# Designing a minibinder against the N-terminal domain of DsbD

The target was the N-terminal domain of a DsbD-type thiol:disulfide interchange protein from an Acidobacteriota bacterium. The site centred on the strands carrying its two cysteines, flanked by tyrosines, arginines and neighbouring loops. All structures and binding changes here came from computer prediction, with nothing measured at the bench.

Target sequence: MTAPVLAIVMAAALPALEASPPSPSPHFDVSARFRPGKTAGSGEVAVTFEPKDPDVHLNANPAPRLKLDTTQKLLGDKPGARPSVGGEKYVDTTFPVVFPVTVLAPVKGEQAVKGSLVYYYCSQREGWCRRGSAELEIPVKR

Starting binder, 75 residues: NEKPPWGILRVEDKNGKEIEVNLLFFKDEDEMYKKIFDSLGVPYDEKVKKRVKELLEAGYESLSEIVKEVLKILN

Predicted complex (target, then binder):
């Protein structure tokens, strides 16, 4: 199997990683990785939320939502985001949030798909809630 | 304060009345905003939806600040 998280360069002068670059956020580092599925035409995008603030929790409702750029005709959305299990109200961020996807064309070499992620999180101590967003360049390879 | 409500959002209406919205279960983002504005007595119509979208595109993240800004257009 390929080495662990090694970079794939698809962006400007800055180095890229095998997973998407982390999106800036005061409360979470967010990255994503594509994994091919058991059958051709199927796969998943695993999104990791690494919390930076122990008081802040990722909400399961509304669940994190991933939209893929389908104009590239490589990956397509599937109905329904797949929320992580764990608490009924908060996502257990020790596990990735997994989004099933459709693979629309054979993966040739090293490619990337753009996605946008929306998620909600709240501070239980401070009583506020916020919407987070991340623009992701998700490496896709065989 | 110890009550195990999960994801309680506290917002104020134009008169300073505090309301609470439980972010327990919503199928999508649109349903969540509808519940928030219904709780404030504000119809979640196309004008309100458009304003929410504009604020999100402008980078607003705080739900209480989004509510505050939306309420300003209802004068």
């Amino acid at each position: 199997m390929t080495a662990p998280v090694l970079a794939i360069v698809m962006a400007a002068a800055l180095p890229a990683l095998e997973a998407s670059p982390p999106s800036p956020s005061p409360h979470f580092d967010v990255s994503a990785r594509f994994r091919p599925g058991k059958t051709a035409g199927s796969g998943e995008v695993a999104v990791t939320f690494e919390p930076k603030d122990p008081d802040v929790h990722l909400n399961a409702n509304p669940a994190p939502r991933l939209k893929l750029d389908t104009t590239q005709k490589l990956l397509g959305d599937k109905p329904g985001a797949r929320p992580s299990v764990g608490g009924e109200k908060y996502v257990d961020t020790t596990f990735p949030v997994v989004f099933p996807v459709t693979v629309l064309a054979p993966v040739k070499g090293e490619q990337a798909v753009k996605g946008s992620l929306v998620y909600y999180y709240c501070s239980q101590r401070e009583g506020w809630c916020r919407r987070g967003s991340a623009e992701l360049e998700i490496p896709v390879k065989r | 304060n110890e009550k195990p409500p999960w994801g309680i959002l506290r917002v104020e209406d134009k008169n300073g009345k505090e309301i609470e919205v439980n972010l327990l279960f919503f199928k999508d983002e649109d349903e969540m905003y509808k519940k928030i504005f219904d709780s404030l007595g504000v119809p979640y119509d196309e004008k309100v939806k458009k304003r929410v979208k504009e604020l999100l595109e402008a980078g607003y993240e705080s739900l209480s600040e989004i509510v505050k800004e939306v309420l300003k257009i209802l004068n």

Each mutant carried two replacements in the binder and was compared with the current lead, meaning the best design up to that point.

## The binder loops near target Lys89 and Pro62

Leu24→Thr with Leu56→Glu was predicted to be highly unfavorable for binding. Loop residue Leu24 had rested against target Lys89, and Leu56, in the second helix, against target Arg131. Both replacements reduced hydrophobic surface, but no reliable complex emerged to show which mattered.

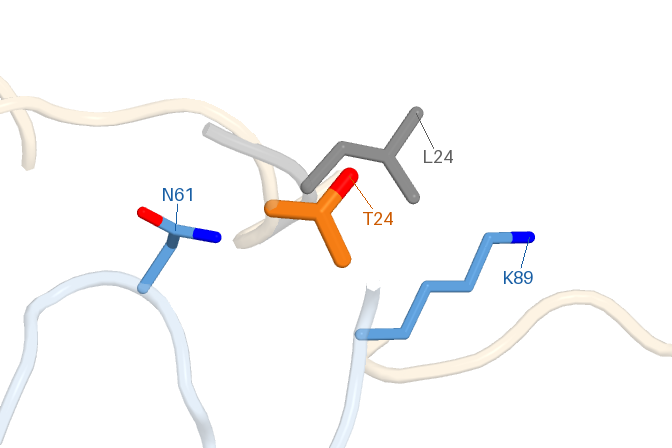
Leu24→Thr near target Asn61 and Lys89, with the old side chain gray, the new one orange and target residues blue. In every panel, a dashed line is a polar contact in that particular model; the text follows the consensus of the predictions, so the two can differ.

Once Pro4→Tyr and Phe26→Gln were made, the modelled interaction was strengthened, and this mutant became the lead. Pro4 had made no consistent contact, whereas Tyr4 hydrogen-bonded through its backbone to target Gln124. Gln26, like the phenylalanine, only grazed target Asn61 and Pro62. Unlike proline, tyrosine has a backbone NH and more freedom, which may have helped the loop settle, although neither replacement was tested alone.

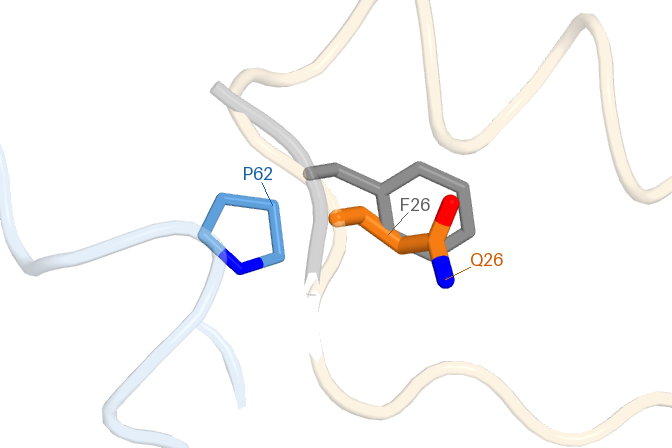
Phe26→Gln beside target Pro62.

Pro5→Glu with Phe25→Trp strongly disfavored predicted complex formation. Pro5 had brushed target Tyr90 and Phe25 had leaned on target Lys89, but the mutant could not be placed with confidence. A floppier loop or an oversized ring could have been responsible.

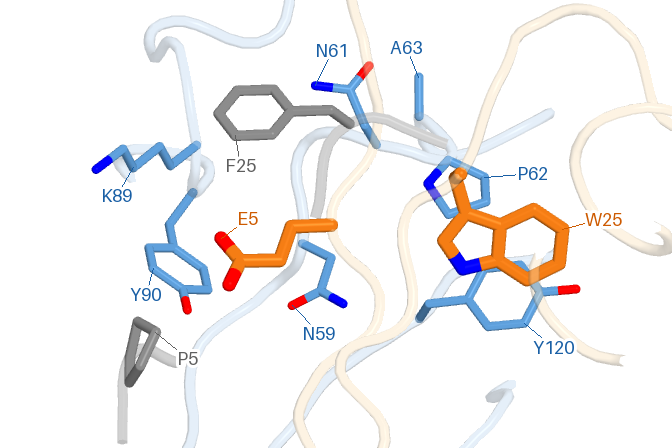
Phe25→Trp and Pro5→Glu, overlaid on the earlier pose, near target Asn61, Lys89 and Tyr90.

Pro5→Tyr with Asp28→Leu was also computed to be very unfavorable, leaving no dependable binding mode. These loop residues had only skimmed target Tyr90 and Pro62, respectively, so contacts explained little. Both mutants lacking Pro5 fared badly, hinting that its rigidity helped shape the loop.

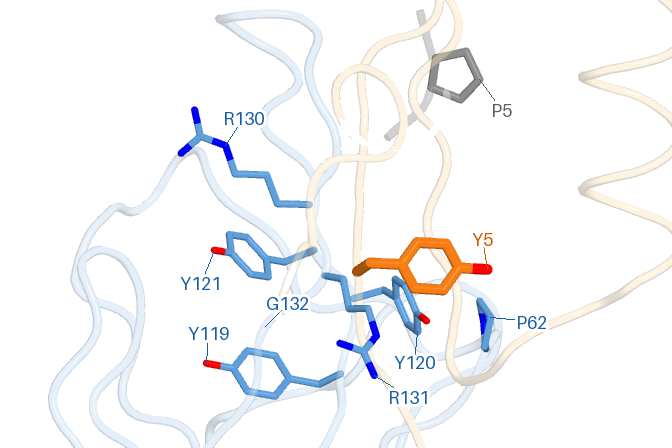
Pro5→Tyr, overlaid on the earlier pose, with target Tyr119, Tyr121 and Arg130 among the residues drawn.

## The target strand from Gly127 to Arg131

With Lys27→Arg and Leu63→Phe in place, the predicted interaction was severely undermined and its geometry became uncertain. Lys27 had been peripheral, near target Pro62. Leu63, in the third helix, had nestled against target Tyr120, Cys129 and Arg130 while pairing its backbone with Cys129. An aromatic ring may have been too bulky to allow that close approach.

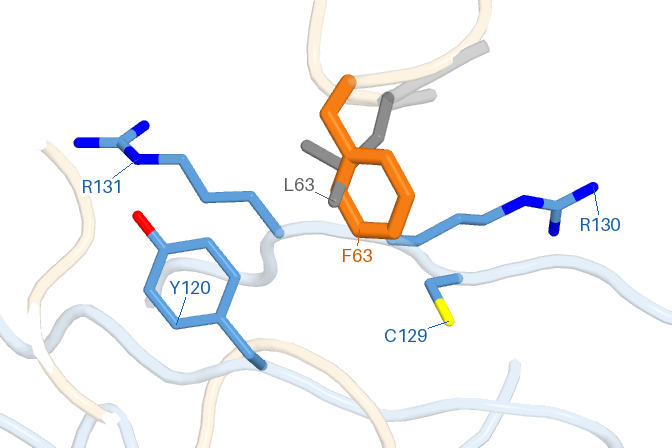
Leu63→Phe, overlaid on the earlier pose, against target Tyr120, Cys129, Arg130 and Arg131.

Arg10→His with Leu56→His disfavored complex formation in the model. In the first strand, His10 lay against target Gly127, which Arg10 had scarcely reached, and His56 kept the contact with target Arg131. Tyr4 gained packing on target Gln124, but Trp6 and Gly7 lost their backbone hydrogen bonds to target Tyr90, and Phe25 left target Lys89. The local gains apparently did not cover the cost.

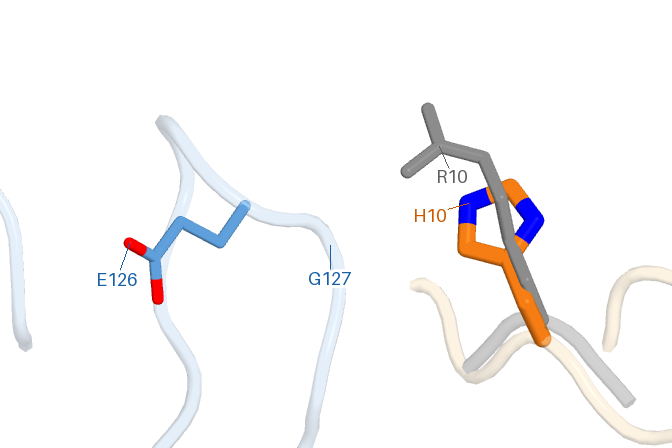
Arg10→His beside target Glu126 and Gly127.

Gln26→Tyr with Leu63→Arg was predicted to be deeply unfavorable, with no credible complex. Gln26 had been at the fringe, so suspicion fell on position 63, where a long, positive side chain would replace hydrophobic packing close to target Arg130 and Arg131.

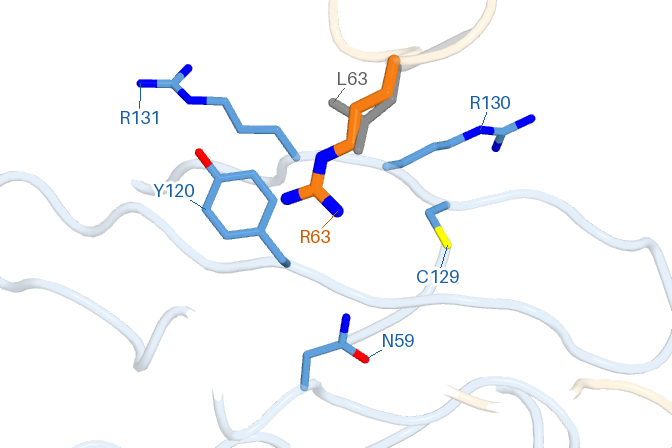
Leu63→Arg, overlaid on the earlier pose, near target Tyr120, Cys129, Arg130 and Arg131.

After Leu9→Met and Leu56→Glu, the computed interaction was stronger, and both were carried forward. Flexible Met9 kept the leucine's contact with target Cys129 and also reached Trp128. Glu56 still lay along target Arg131 and added a salt bridge to it, while binder Glu29 lost its own. Tyr4 engaged target Gln124 and Arg125 more closely, although the Trp6 and Gly7 bonds to target Tyr90 disappeared.

Those bonds were therefore dispensable in this setting. Glu56 had also appeared in the first mutant, which suggested that Thr24, or that particular combination, had been the trouble there.

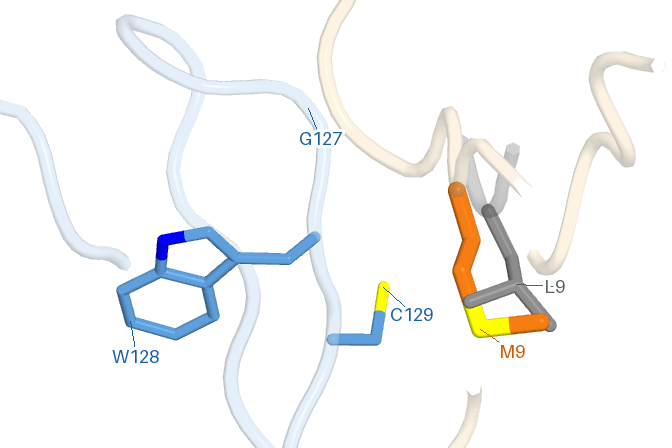
Leu9→Met beside target Gly127, Trp128 and Cys129.

## The patch around target Tyr90, Cys122 and Cys129

Gly7→Ile with Ile8→Leu favored predicted complex formation and gave the next lead. Gly7 had hardly reached the target cysteines, whereas Ile7 packed against target Lys89, Tyr90 and Cys122, plausibly filling space that glycine left empty. Position 8 went from light contact with target Gly127, Trp128 and Cys129 to a backbone hydrogen bond with Gln124. Tyr4 let go of that glutamine, and Trp6 gained a backbone bond to target Lys89.

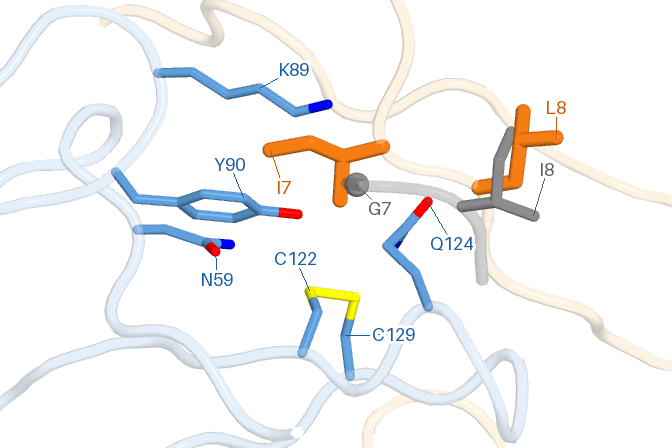
Gly7→Ile and Ile8→Leu among target Lys89, Tyr90, Cys122, Gln124 and Cys129.

Glu2→Phe with Leu23→Gln was highly unfavorable for predicted binding. Phe2 lost the glutamate's faint contact with target Lys89 and Tyr90, and polar Gln23 only grazed target Cys129, which the leucine had covered. Trp6, Ile7 and Leu24 all lost hold of target Lys89, though Phe25 gained a contact there. Leu23 may have supported the surrounding loops as well as the cysteine contact.

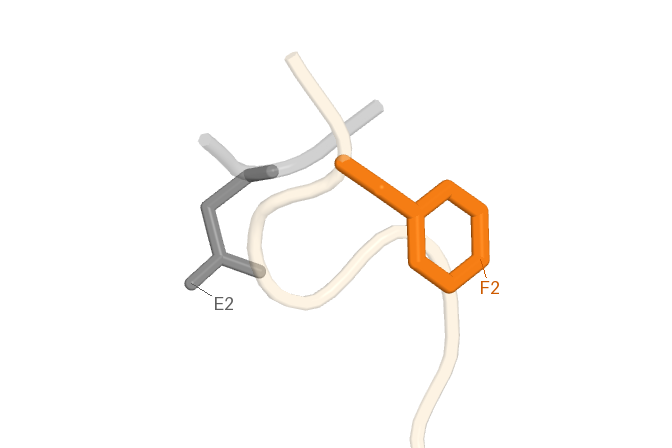
Glu2→Phe, with the old binder overlaid on the new pose and no target residue close enough to draw.

Once Leu8→Tyr and Leu24→Phe were made, the modelled interaction was preserved at about the same level, and the lead was retained. Tyr8 kept the backbone bond to target Gln124, added a side-chain bond to that residue's backbone, and packed against it and Gly127. However, Phe24 lost contact with target Lys89, and Leu23 slipped off target Cys129. Gains and losses may have cancelled.

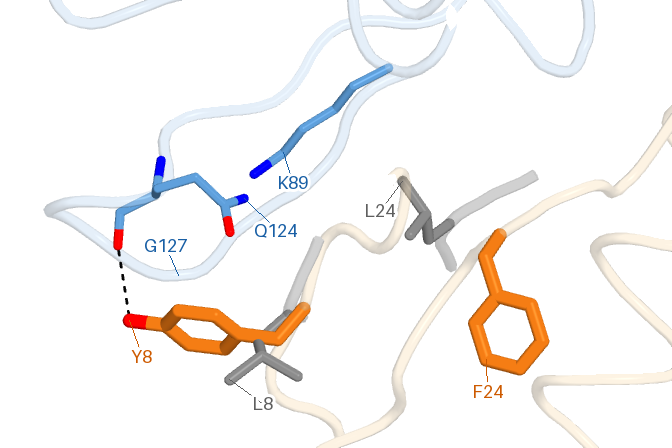
Leu8→Tyr and Leu24→Phe with target Lys89, Gln124 and Gly127.

Ile7→Phe with Glu56→Gln sharply disfavored complex formation in the prediction. Phe7 kept target Lys89 and Tyr90, gaining a backbone bond to the latter, but traded Cys122 for Asn59. Neutral Gln56 touched target Arg131 without a salt bridge. Binder Lys3 and Tyr4 made new contacts, yet the backbone bonds from Trp6 to target Lys89 and Leu8 to target Gln124 vanished, as did the bridge from Glu29 to target Arg65. Both a shifted loop and weaker charge pairing could have contributed.

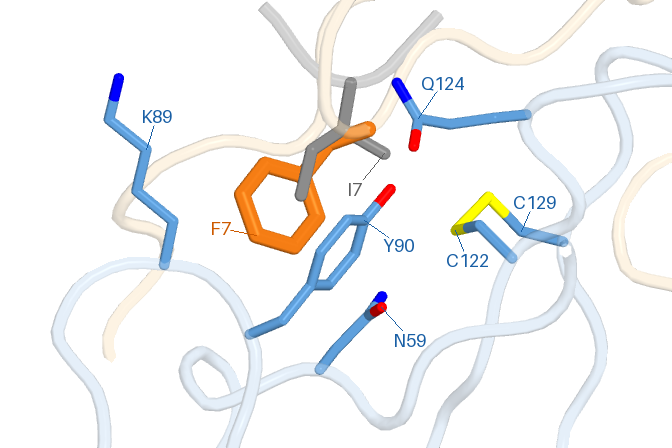
Ile7→Phe among target Asn59, Lys89, Tyr90 and Cys122.

Ile7→Ala with Glu61→Ile was expected to be very unfavorable for binding. Ala7 still touched target Tyr90 and Cys122 but no longer packed on Lys89. Backbone bonds from positions 6 and 7 went to target Tyr90, while those to target Lys89 and Gln124 were lost. Loop residue 61 kept its backbone pairing with target Arg131 despite losing its charge. Alanine may have been too small to hold the arrangement that isoleucine supported.

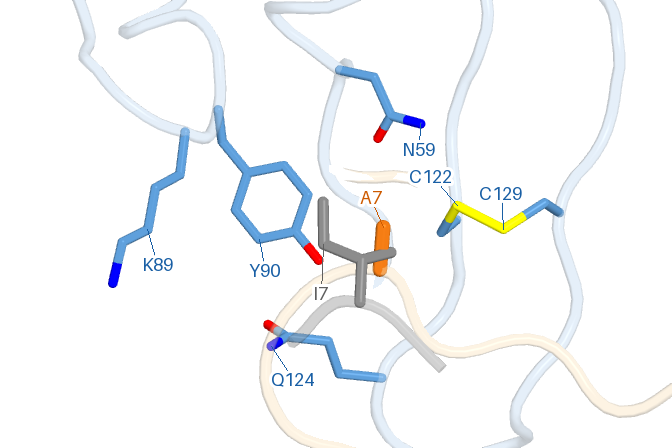
Ile7→Ala among target Lys89, Tyr90, Cys122 and Gln124.

## The basic face around target Arg131

With Leu23→Phe and Glu56→Arg, the computed interaction was badly undermined, and no trustworthy pose remained. Arg56 would set a positive charge against target Arg131, the glutamate's former partner, while Phe23 might crowd target Cys129. Either could account for the result.

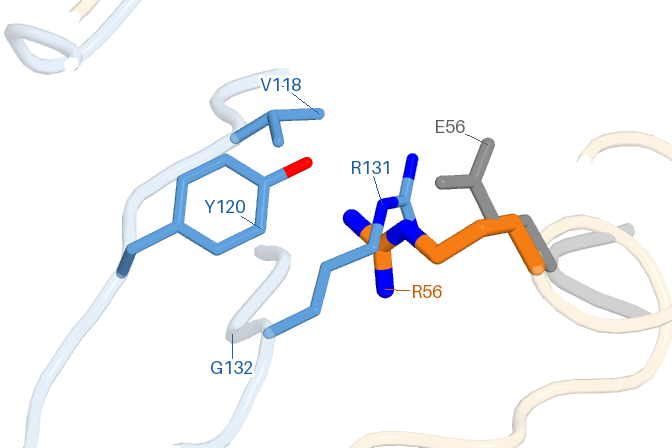
Glu56→Arg, overlaid on the earlier pose, near target Val118, Tyr120 and Arg131.

Glu56→Pro with Glu61→His greatly disfavored modelled complex formation. Pro56 made a backbone hydrogen bond to target Arg131 in place of the packing and salt bridge, and His61 kept its backbone pairing with that arginine. New contacts from binder Glu57 to target Arg65 and Val118, and from Glu29 to target Pro62, did not compensate. Two acids had been removed from a basic surface, and proline may also have distorted the second helix.

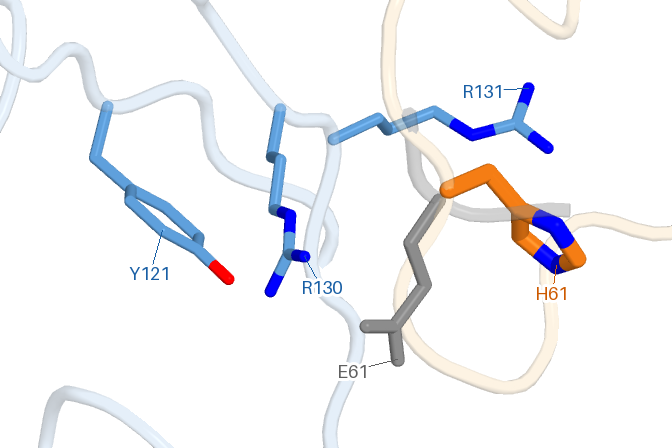
Glu61→His beside target Tyr121, Arg130 and Arg131.

Glu56→Lys with Leu63→Lys was predicted to be extremely unfavorable, and the binder found no convincing placement. The pair gave up the salt bridge to target Arg131 and the leucine's packing on target Tyr120, Cys129 and Arg130. Two added positive charges were probably repelled by those arginines.

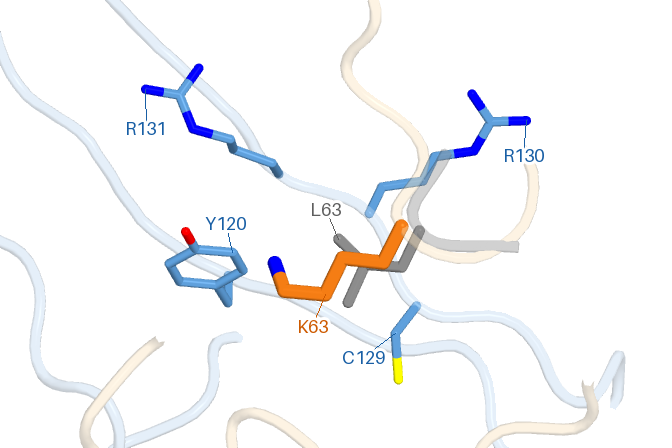
Leu63→Lys, overlaid on the earlier pose, near target Tyr120, Cys129, Arg130 and Arg131.

## The rim and the area around target Arg65

Once Tyr4→Trp and Gln26→Leu were made, the predicted interaction was weakened. Tyr4 had by then only brushed target Lys89, and Trp4 brushed both it and Gln124. Leu26 stayed as loosely associated with target Asn61 and Pro62 as the glutamine had been. These contacts did not explain the decline.

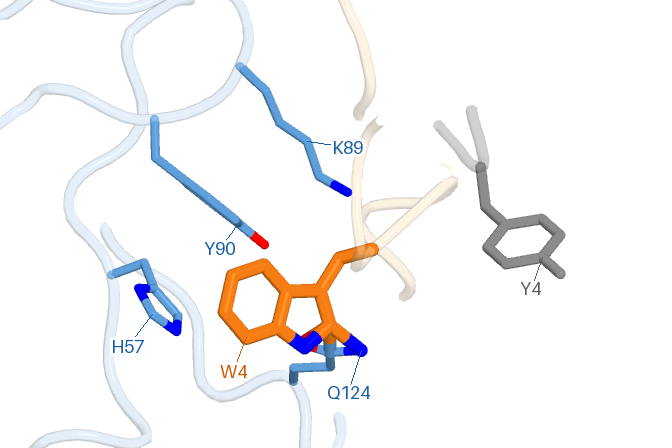
Tyr4→Trp, with the old binder overlaid on the new pose, near target His57, Lys89, Tyr90 and Gln124.

Leu23→Pro with Glu61→Met heavily disfavored computed complex formation, leaving the pose unresolved. Isoleucine and histidine at 61 had both kept the backbone pairing with target Arg131. That made Pro23 the likelier disruption, since it would constrain the loop and remove the leucine's cover over target Cys129, though the lost charge may also have counted.

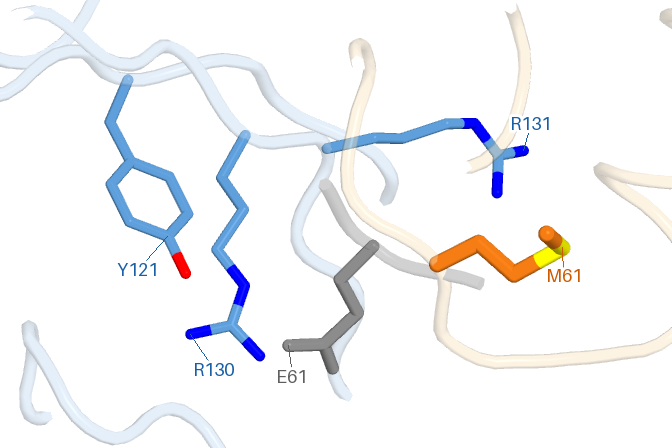
Glu61→Met beside target Tyr121, Arg130 and Arg131.

Leu8→Val with Glu29→Lys was highly unfavorable for predicted binding and gave no reliable complex. Leu8 had bonded to target Gln124 through its backbone, which valine could in principle also do. Glu29, in the first helix, had paired with target Arg65 and rested on Tyr120, so reversing its charge was the more plausible cause.

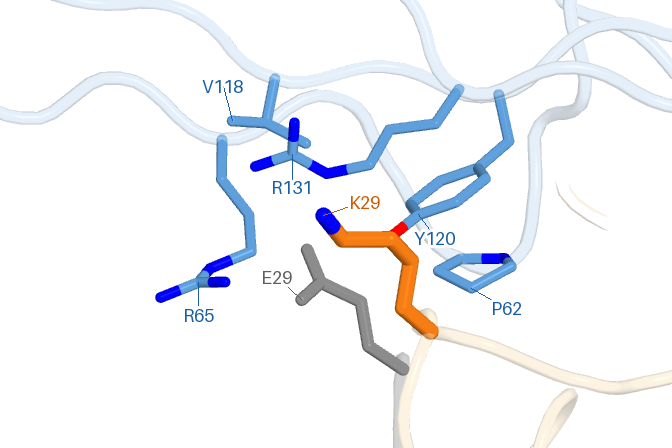
Glu29→Lys, overlaid on the earlier pose, near target Arg65, Tyr120 and Arg131.

## What the target asked of a binder

The best design overall was the lead carrying Pro4→Tyr, Gly7→Ile, Ile8→Leu, Leu9→Met, Phe26→Gln and Leu56→Glu. It was predicted to bind far better than the starting design, with a confidently modelled interface.

Final sequence: NEKYPWILMRVEDKNGKEIEVNLLFQKDEDEMYKKIFDSLGVPYDEKVKKRVKELEEAGYESLSEIVKEVLKILN

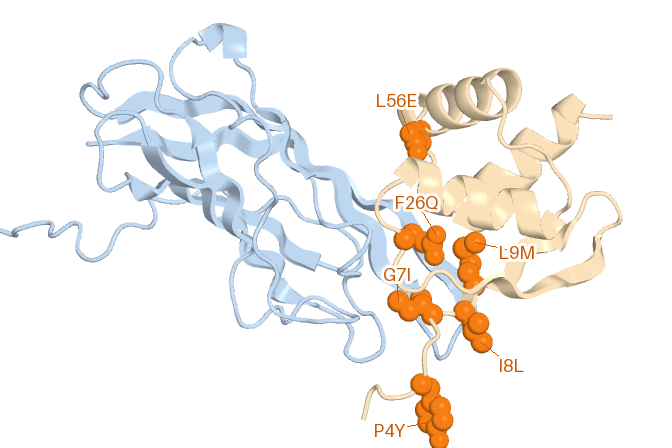
The whole final complex, with the target pale blue, the binder pale orange and side chains differing from the start as orange spheres.

The predictions favored medium-sized hydrophobic side chains around the target's cysteines: Ile7 against target Lys89, Tyr90 and Cys122, Met9 against Trp128 and Cys129, Leu23 against Cys129, and Leu63 against Tyr120, Cys129 and Arg130. Binder Met32 on target Pro62 and Tyr120, and Leu24 on target Lys89, extended that surface.

They also favored acids facing the target's arginines, with Glu29 opposite Arg65 and Glu56 opposite Arg131. Backbone hydrogen bonds tied binder Trp6, Leu8, Arg10, Glu61 and Leu63 to target Lys89, Gln124, Gly127, Arg131 and Cys129, respectively. Position 8 appeared to accept tyrosine as well as leucine.

Because replacements always came in pairs, the things to avoid remained inferences. The predictions went against positive charge at binder positions 29, 56 and 63, against a ring or a very small side chain at 7, and against giving up Pro5, Leu23, Glu61 or Leu63.